The problem this site poses is one of mixed chemistry. An exposed helix carries acidic and basic side chains beside aliphatic ones, and neighbouring loops add more greasy surface, a positive charge and free backbone groups. A binder has to answer the charges without wasting the hydrophobic patches between them. The target is the MPN domain of UPF0758 protein PCC7424_2073 from Gloeothece citriformis, and the binder is a nanobody. All structures and binding effects described here are computed predictions, not measurements.

Target sequence: VEINDPVSAVAALSHDLMWQNQERFAIVLLNVKNQIIGTKLISIGTATETLVHPREIFREVLKQGATKLIIGHNHPSGNVAPSQEDIDLTEQLLKAATFLNFPLLDHLILGNGNHQSLRTVTDL

Starting nanobody sequence: DVQLQASGGGSVQAGGSLRLSCVASQNVNSFISTGWYRQVPGSQRERVALILAGQPFYAGSVEGRFTISRDNAKNSIYLQMNNLKPEDSAVYYCRALSDNPYWGQGTQVTVSS

Predicted starting complex, target first:
Amino acid sequence: VEINDPVSAVAALSHDLMWQNQERFAIVLLNVKNQIIGTKLISIGTATETLVHPREIFREVLKQGATKLIIGHNHPSGNVAPSQEDIDLTEQLLKAATFLNFPLLDHLILGNGNHQSLRTVTDL
Amino acid sequence: DVQLQASGGGSVQAGGSLRLSCVASQNVNSFISTGWYRQVPGSQRERVALILAGQPFYAGSVEGRFTISRDNAKNSIYLQMNNLKPEDSAVYYCRALSDNPYWGQGTQVTVSS
């Protein structure tokens, strides 16, 4: 499956995230051709400040040999507006991704059939 | 090392407008994020507005009233503040994130009722 827009990324993440009653974080691992080579659930439950961390995400990236990644999480309420914590996490992950020269293509928030993109570099 | 110079603060009556400017020592599109924060004495700095990967985000208290923008040709980041309220009174700081967060010097905004 090839990811070419936010809608296809939402589809890839929906099974693990869209309708869950707890907050979950997941990643989509991509090759150079934007084909999915894996999806991985990173955490379940409401995060403390250490729940999702660049170290854990990039450990999985390296293990699977991905060249690009998309992250997502859900808001069980269905309100997909980003929190301050969501924005802070996205900054932290972009900083790590930039340092590693590793594309983080998007961070998506899903809930009750809705989605919000925090960053879309693939909207070309 | 990144240098940021903030200006444009001042005193204004409630309902008025101000435009803050921040000049960076480098191309502002090169930062991971650029934004404006504010602080009142005794409180932590709070994010007011941010451009993250080209996309603007606002604190709920200023949404619809404030607009963040940037002009890469002038190495500048702006905050247009409309319909100002006394609770917007604070020292405003610009911030740019690359390898580290970099902060400008504060510029005081005072809104009288």

Residues are numbered sequentially along each chain, not by an antibody scheme. In the starting model, binder Arg47 (framework) and Arg95 (CDR3) form salt bridges with target Glu91, and Arg47 also pairs with target Asp88. Binder Ser33 (CDR1) hydrogen-bonds to Glu91. Around this polar centre, binder Ile32 (CDR1) rests against target Leu94 and Lys95, Leu52 (CDR2) against Thr90, Glu91 and Leu94, Phe57 (CDR2) against Pro82, Ile87 and Leu118, and Leu97 (CDR3) against Glu91. Each mutant below is compared with the parent, the best-ranked design at that point.

Annotation for S33R/L52W/S98N: strongly affinity-reducing, by prediction. In the parent, Ser33 hydrogen-bonds to target Glu91, Leu52 lies along the helix at Thr90, Glu91 and Leu94, and Ser98 (CDR3) only grazes Lys95. The model settles on no reliable placement for the mutant, so its new contacts cannot be read. Two much larger side chains may not fit where Ser33 and Leu52 sit, but the three mutations are not separated. The parent is kept.

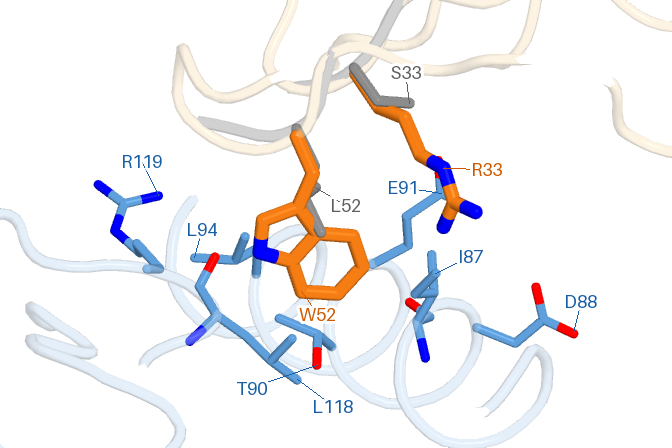
Close-up of L52W and S33R, with the variant laid onto the earlier design's pose; old side chains are gray, new ones orange, and target residues, including Ile87, Glu91 and Leu94, blue. These views use one predicted model apiece and draw its polar contacts as dashes; the description keeps to bonds found in a majority of the models.

The predicted verdict on L97F/S98N/D99S is unchanged binding. All three positions are in CDR3. Phe97 still touches target Glu91, Asn98 makes as little of Lys95 as Ser98 did, and residue 99 keeps its hydrogen bond to Lys95, which comes from the binder's backbone and so can survive a side-chain swap. Elsewhere, Arg47 loses its salt bridge with Asp88 while Leu50 (CDR2) gains contact with Ile87. The parent stays as it was, without these mutations.

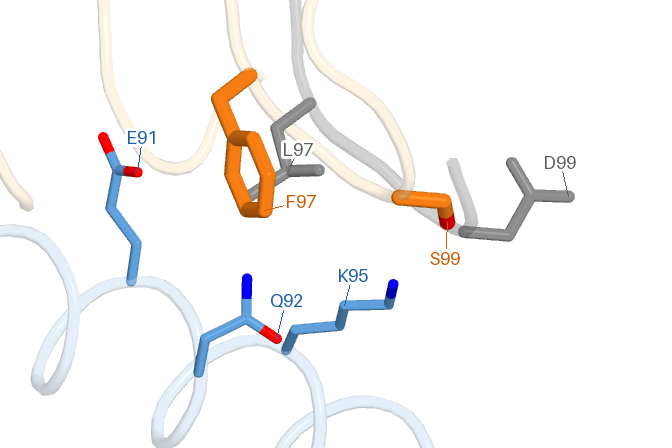
Close-up of L97F and D99S beside target Glu91, Gln92 and Lys95.

Now, when it comes to I32T, predicted binding to the target gets worse. In the parent, Ile32 of CDR1 covers target Leu94 and Lys95. The mutant has no dependable pose, so what Thr32 touches is unknown. A smaller, more polar side chain probably offers less to the aliphatic surface of Leu94. Ile32 is retained.

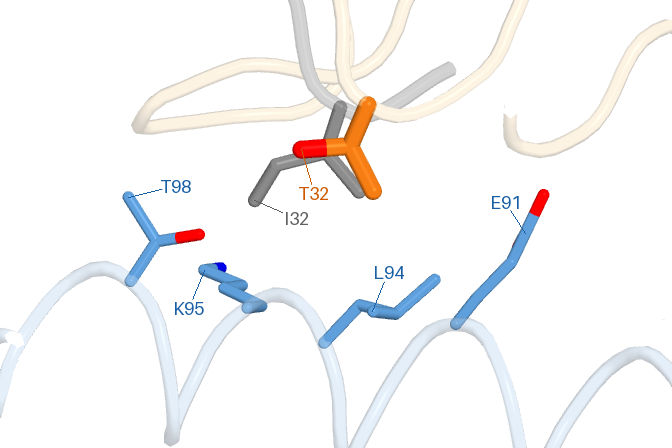
Close-up of I32T beside target Glu91, Leu94, Lys95 and Thr98.

The S98H variant's engagement with the target likely remains steady. Ser98, in CDR3, sits at the margin of the interface with only a faint contact to target Lys95, and His98 does no more. With so little contact before or after, a flat result is unsurprising. The parent keeps Ser98.

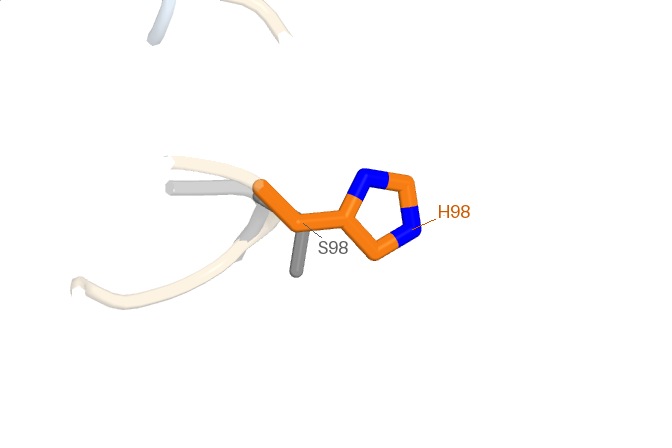
Close-up of S98H, where no target residue is close enough to be drawn.

If L97F is introduced into the binder, binding to the target is predicted to improve. Leu97 touches only Glu91; Phe97 reaches both Glu91 and Lys95, and Leu50 gains Ile87. There are costs, since Arg47 loses its salt bridge with Asp88, and Leu52 and Phe57 give up contacts with Leu94 and Ile87. The likely benefit is the broader surface of the aromatic ring. The same mutation brought no gain alongside S98N/D99S, so one or both of those companions may offset it. L97F is carried forward in the new parent.

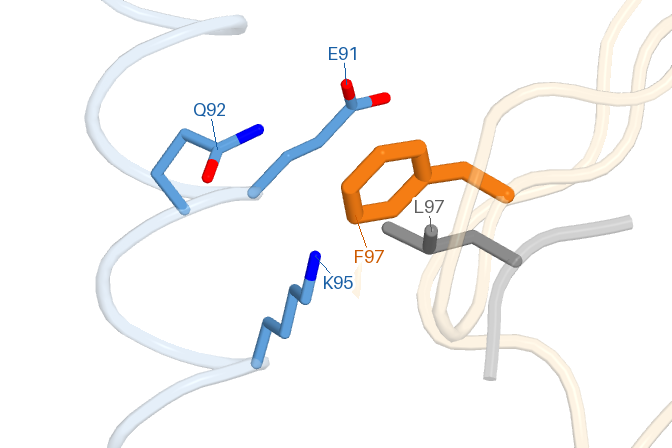
Close-up of L97F beside target Glu91, Gln92 and Lys95.

L50D/L52Y/S98G is predicted to weaken binding severely. In the parent, Leu50 rests on target Ile87 and Leu52 on Thr90, both from CDR2, while Ser98 hardly meets Lys95. No trustworthy pose emerges for the mutant. Asp50 would put a negative charge against an aliphatic residue on a helix that also bears acids, a plausible source of trouble, though the combination cannot assign blame. The parent is unchanged.

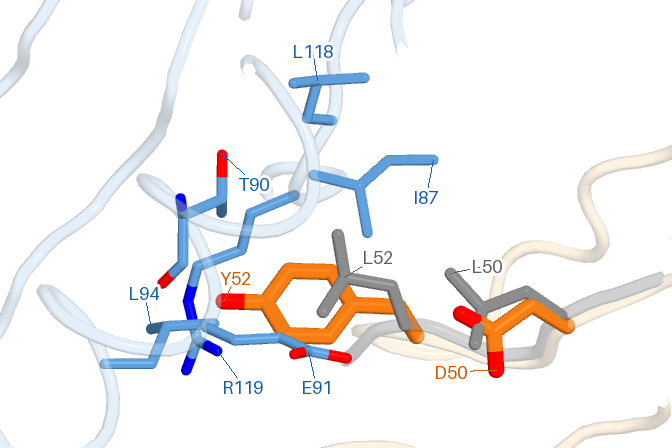
Close-up of L52Y and L50D, with the variant laid onto the earlier design's pose near target Ile87, Thr90, Glu91 and Leu94.

Annotation for L50Y/L52F/R95K: strongly affinity-reducing, as modelled. Here the two CDR2 leucines at Ile87 and Thr90 become aromatic, and Arg95 of CDR3, which forms a salt bridge with target Glu91, becomes lysine. The mutant's placement is too uncertain to show which contacts survive. Lysine preserves the positive charge, so charge loss is not the explanation; the added aromatic bulk may be, but the mutations remain entangled. None is adopted.

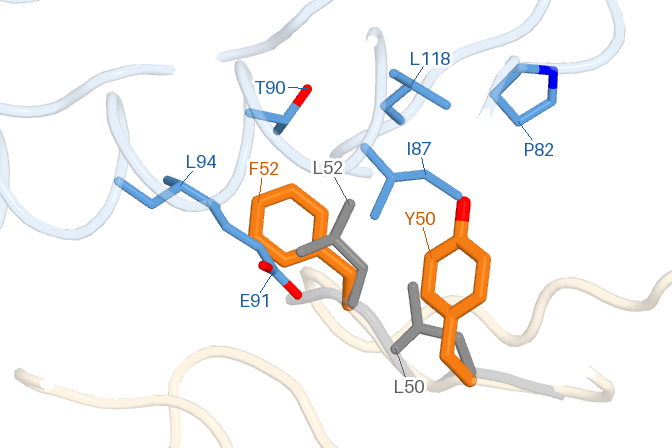
Close-up of L52F and L50Y, with the variant laid onto the earlier design's pose near target Pro82, Ile87, Thr90 and Leu94.

The predicted verdict on Q55W is reduced binding. In the parent, the side chain of Gln55, in CDR2, hydrogen-bonds to the backbone of target Ser117 and Thr120. Trp55 instead lies against Arg119, and Ser33 loses its packing against Glu91. The single new contact probably does not repay the lost hydrogen bonds. Gln55 remains in the parent.

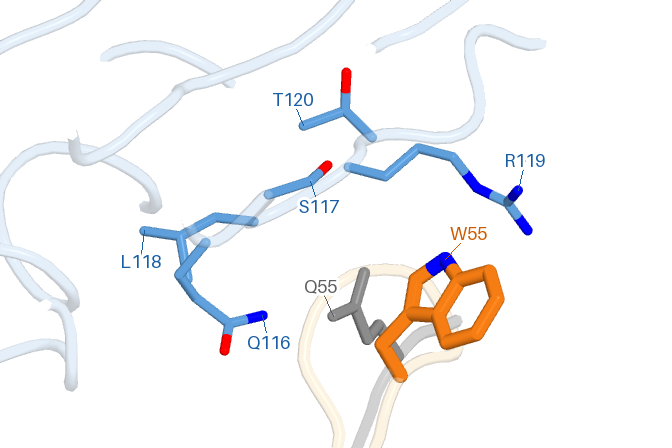
Close-up of Q55W beside target Gln116, Ser117, Leu118, Arg119 and Thr120.

Now, when it comes to I32Y/L50E/L52M, predicted binding to the target gets much worse. The parent's Ile32 covers Glu91, Leu94 and Lys95, Leu50 meets Ile87, and Leu52 meets Thr90. The model finds no convincing arrangement for the three replacements. Glu50 would bring a negative charge to an aliphatic contact, which may contribute, but the effects of Tyr32 and Met52 cannot be isolated. All three original residues stay.

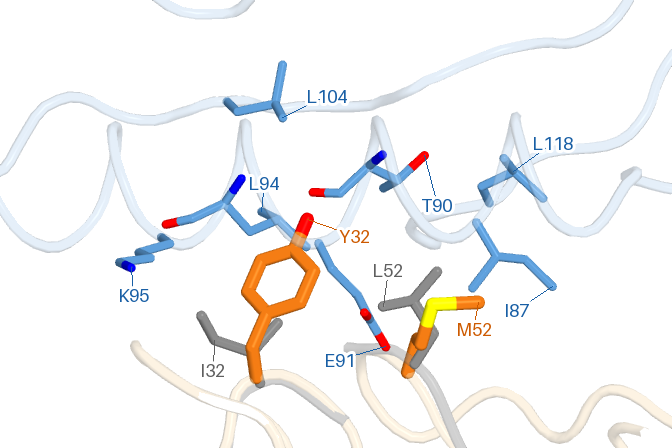
Close-up of I32Y and L52M, with the variant laid onto the earlier design's pose near target Ile87, Thr90, Glu91, Leu94 and Lys95.

The F97R variant's engagement with the target likely fades, and by a large margin. Phe97 of CDR3 contacts Glu91 and Lys95 in the parent; no confident position is found for Arg97. Glu91 might seem to invite a positive charge, but Lys95 is close by and would repel one, a likely drawback. Phe97 is kept.

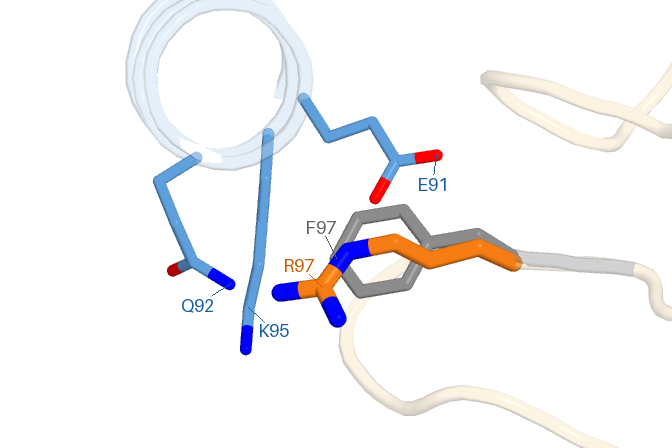
Close-up of F97R, with the variant laid onto the earlier design's pose near target Glu91, Gln92 and Lys95.

If L52Y is introduced into the binder, binding to the target is predicted to weaken greatly. Leu52 of CDR2 sits against Thr90 in the parent, whereas the mutant yields no reliable pose. Tested alone, this mutation shows that tyrosine is costly here without any help from L50D or S98G. Its larger, more polar side chain probably suits the space poorly. Leu52 stays.

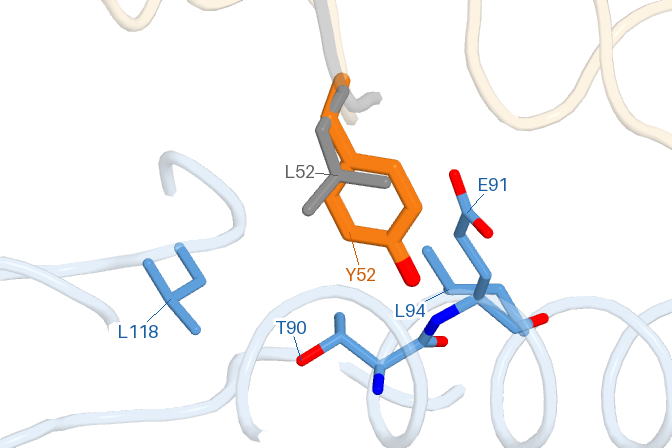
Close-up of L52Y, with the variant laid onto the earlier design's pose near target Thr90, Glu91, Leu94 and Leu118.

G54D/Q55W/F57L improves binding, according to the prediction. All three mutations lie in CDR2, and the pose shifts with them. Trp55 now spreads over Leu94, Leu104, Leu105, Asp106, Leu118 and Arg119, while Leu57 keeps Leu118 but drops Phe57's contacts with Pro82 and Gln116. Asp54, like Gly54, has no steady target contact. Arg47 loses its hydrogen bond to Gln84, and residue 99 its backbone bond to Lys95. The wide hydrophobic contact of Trp55 is the likely compensation. Since Q55W alone scores worse, the gain depends on its companions, though not on a known one of them. All three mutations enter the parent.

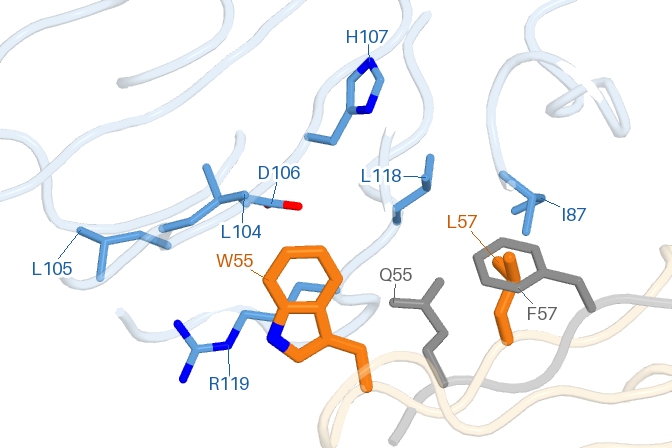
Close-up of Q55W and F57L beside target Leu94's neighbours in the drawn set, Leu104, Leu105, Asp106, Leu118 and Arg119.

Annotation for S98H: affinity-enhancing in this new parent, by prediction. His98 still makes only marginal contact with target Lys95, as Ser98 does. The visible change is elsewhere: Arg47 regains a hydrogen bond to Gln84. The contacts at position 98 do not explain the gain, and the same mutation is neutral in the starting design, so its value appears to depend on context. S98H is carried forward.

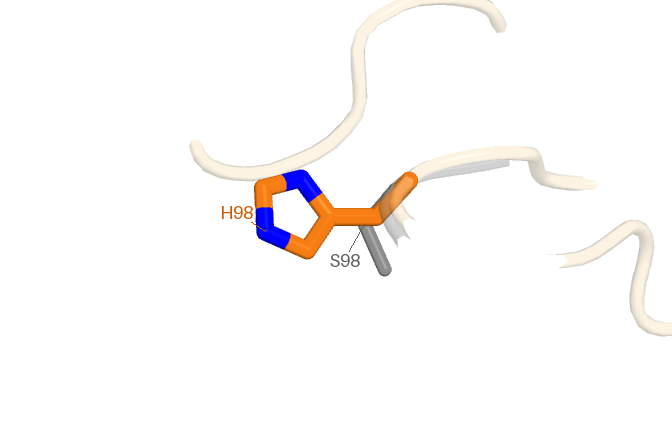
Close-up of S98H, where no target residue is close enough to be drawn.

The predicted verdict on W55F/Y58D/D99A is reduced binding. Phe55 retains only Arg119 from Trp55's broad set of contacts. Tyr58, in CDR2, loses the backbone-to-backbone hydrogen bond it shares with target Asp123, whereas Ala99 gains a backbone bond to Lys95. The pose also moves. The smaller ring at position 55 probably covers less surface, but the share of each mutation is unknown. The parent is retained.

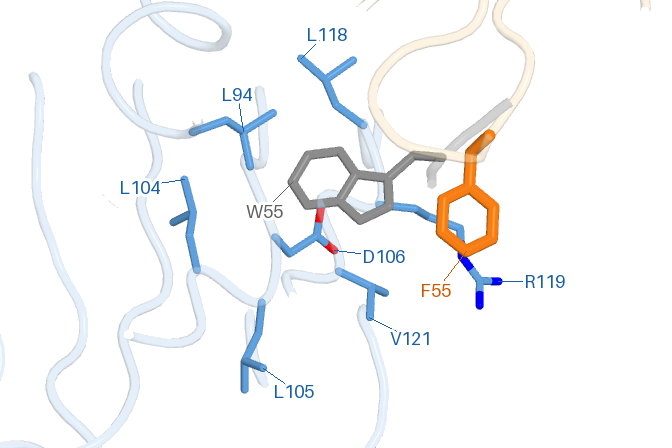
Close-up of W55F beside target Leu94, Leu105, Asp106, Leu118 and Arg119.

Now, when it comes to S33T, predicted binding to the target gets worse. Thr33 keeps both the hydrogen bond and the packing that Ser33 has with Glu91. The losses are at neighbours: Ile32 leaves Glu91, and Arg47 leaves Gln84. The extra methyl group may crowd this spot, although the contacts at position 33 itself do not show it. Ser33 stays.

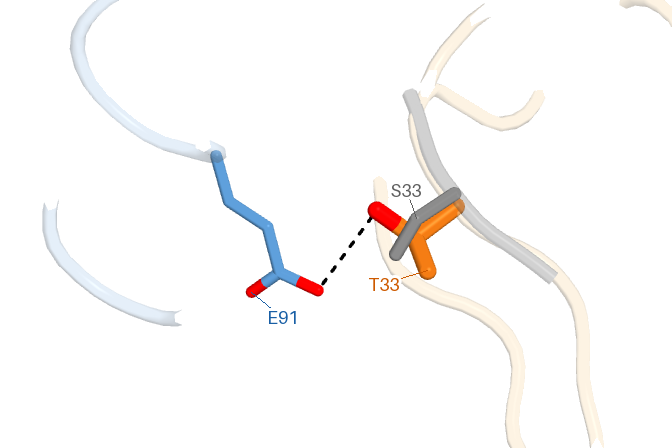
Close-up of S33T beside target Glu91.

The L52N/Y58N/A59L variant's engagement with the target likely fades sharply. In the parent, Leu52 covers Thr90, Glu91 and Leu94, Tyr58 shares its backbone bond with Asp123, and Ala59 has no steady contact. The mutant's pose is unreliable. Polar Asn52 is a poor match for Leu94, a possible cause, but the mutations come as a set. None is taken up.

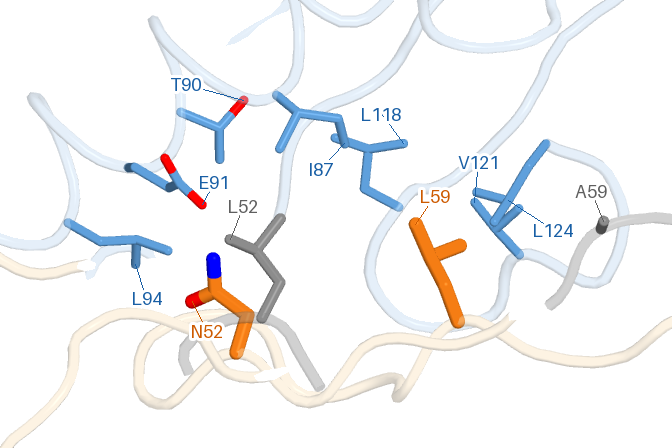
Close-up of L52N and A59L, with the variant laid onto the earlier design's pose near target Ile87, Thr90, Glu91, Leu94 and Leu118.

If L52A is introduced into the binder, binding to the target is predicted to weaken. Ala52 touches Ile87 in place of Leu52's three contacts, and the binder adopts a different pose. The shorter side chain probably leaves too little hydrophobic surface to hold the original arrangement. Leu52 is retained.

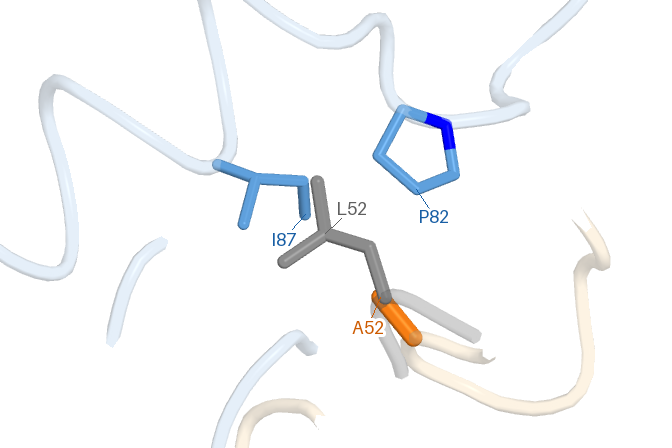
Close-up of L52A, with the old binder laid onto the new pose, beside target Pro82 and Ile87.

The best design overall is therefore the parent carrying G54D/Q55W/F57L/L97F/S98H. It ranks far better than the starting nanobody, with moderate confidence in its predicted interface.

Best nanobody sequence: DVQLQASGGGSVQAGGSLRLSCVASQNVNSFISTGWYRQVPGSQRERVALILADWPLYAGSVEGRFTISRDNAKNSIYLQMNNLKPEDSAVYYCRAFHDNPYWGQGTQVTVSS

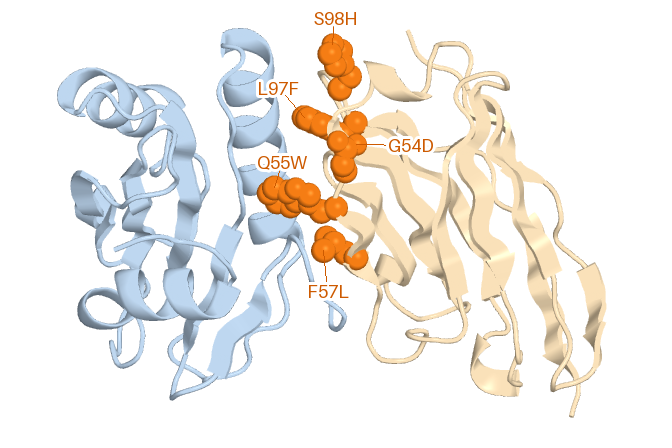
The whole final complex, with the target pale blue, the binder pale orange, and side chains that differ from the start shown as orange spheres.

Taken together, the predictions favor a binder that sets a compact polar centre on target Glu91 and surrounds it with well-sized hydrophobic groups. Ser33 and Arg95 supply the polar part; even threonine at 33 is predicted to cost binding, while lysine at 95 has been tried only in company. Position 52 wants leucine: alanine appears too small and tyrosine unsuitable when each is tested alone, and every combination that replaces this leucine also fails. Leu50 is best left aliphatic, though its acidic and aromatic replacements were never isolated. Ile32 should stay hydrophobic, since threonine alone weakens the model.

At position 97, phenylalanine outranks leucine, and arginine is a poor choice beside Lys95. Tryptophan at 55 can cover the patch from Leu94 to Arg119, but it is favored only with G54D/F57L and the shifted pose, not alone. Histidine at 98 helps in that setting for reasons the contacts leave open. What to avoid, then, is charge or misplaced bulk along the aliphatic face of the helix, and the assumption that a mutation keeps its value when its surroundings change.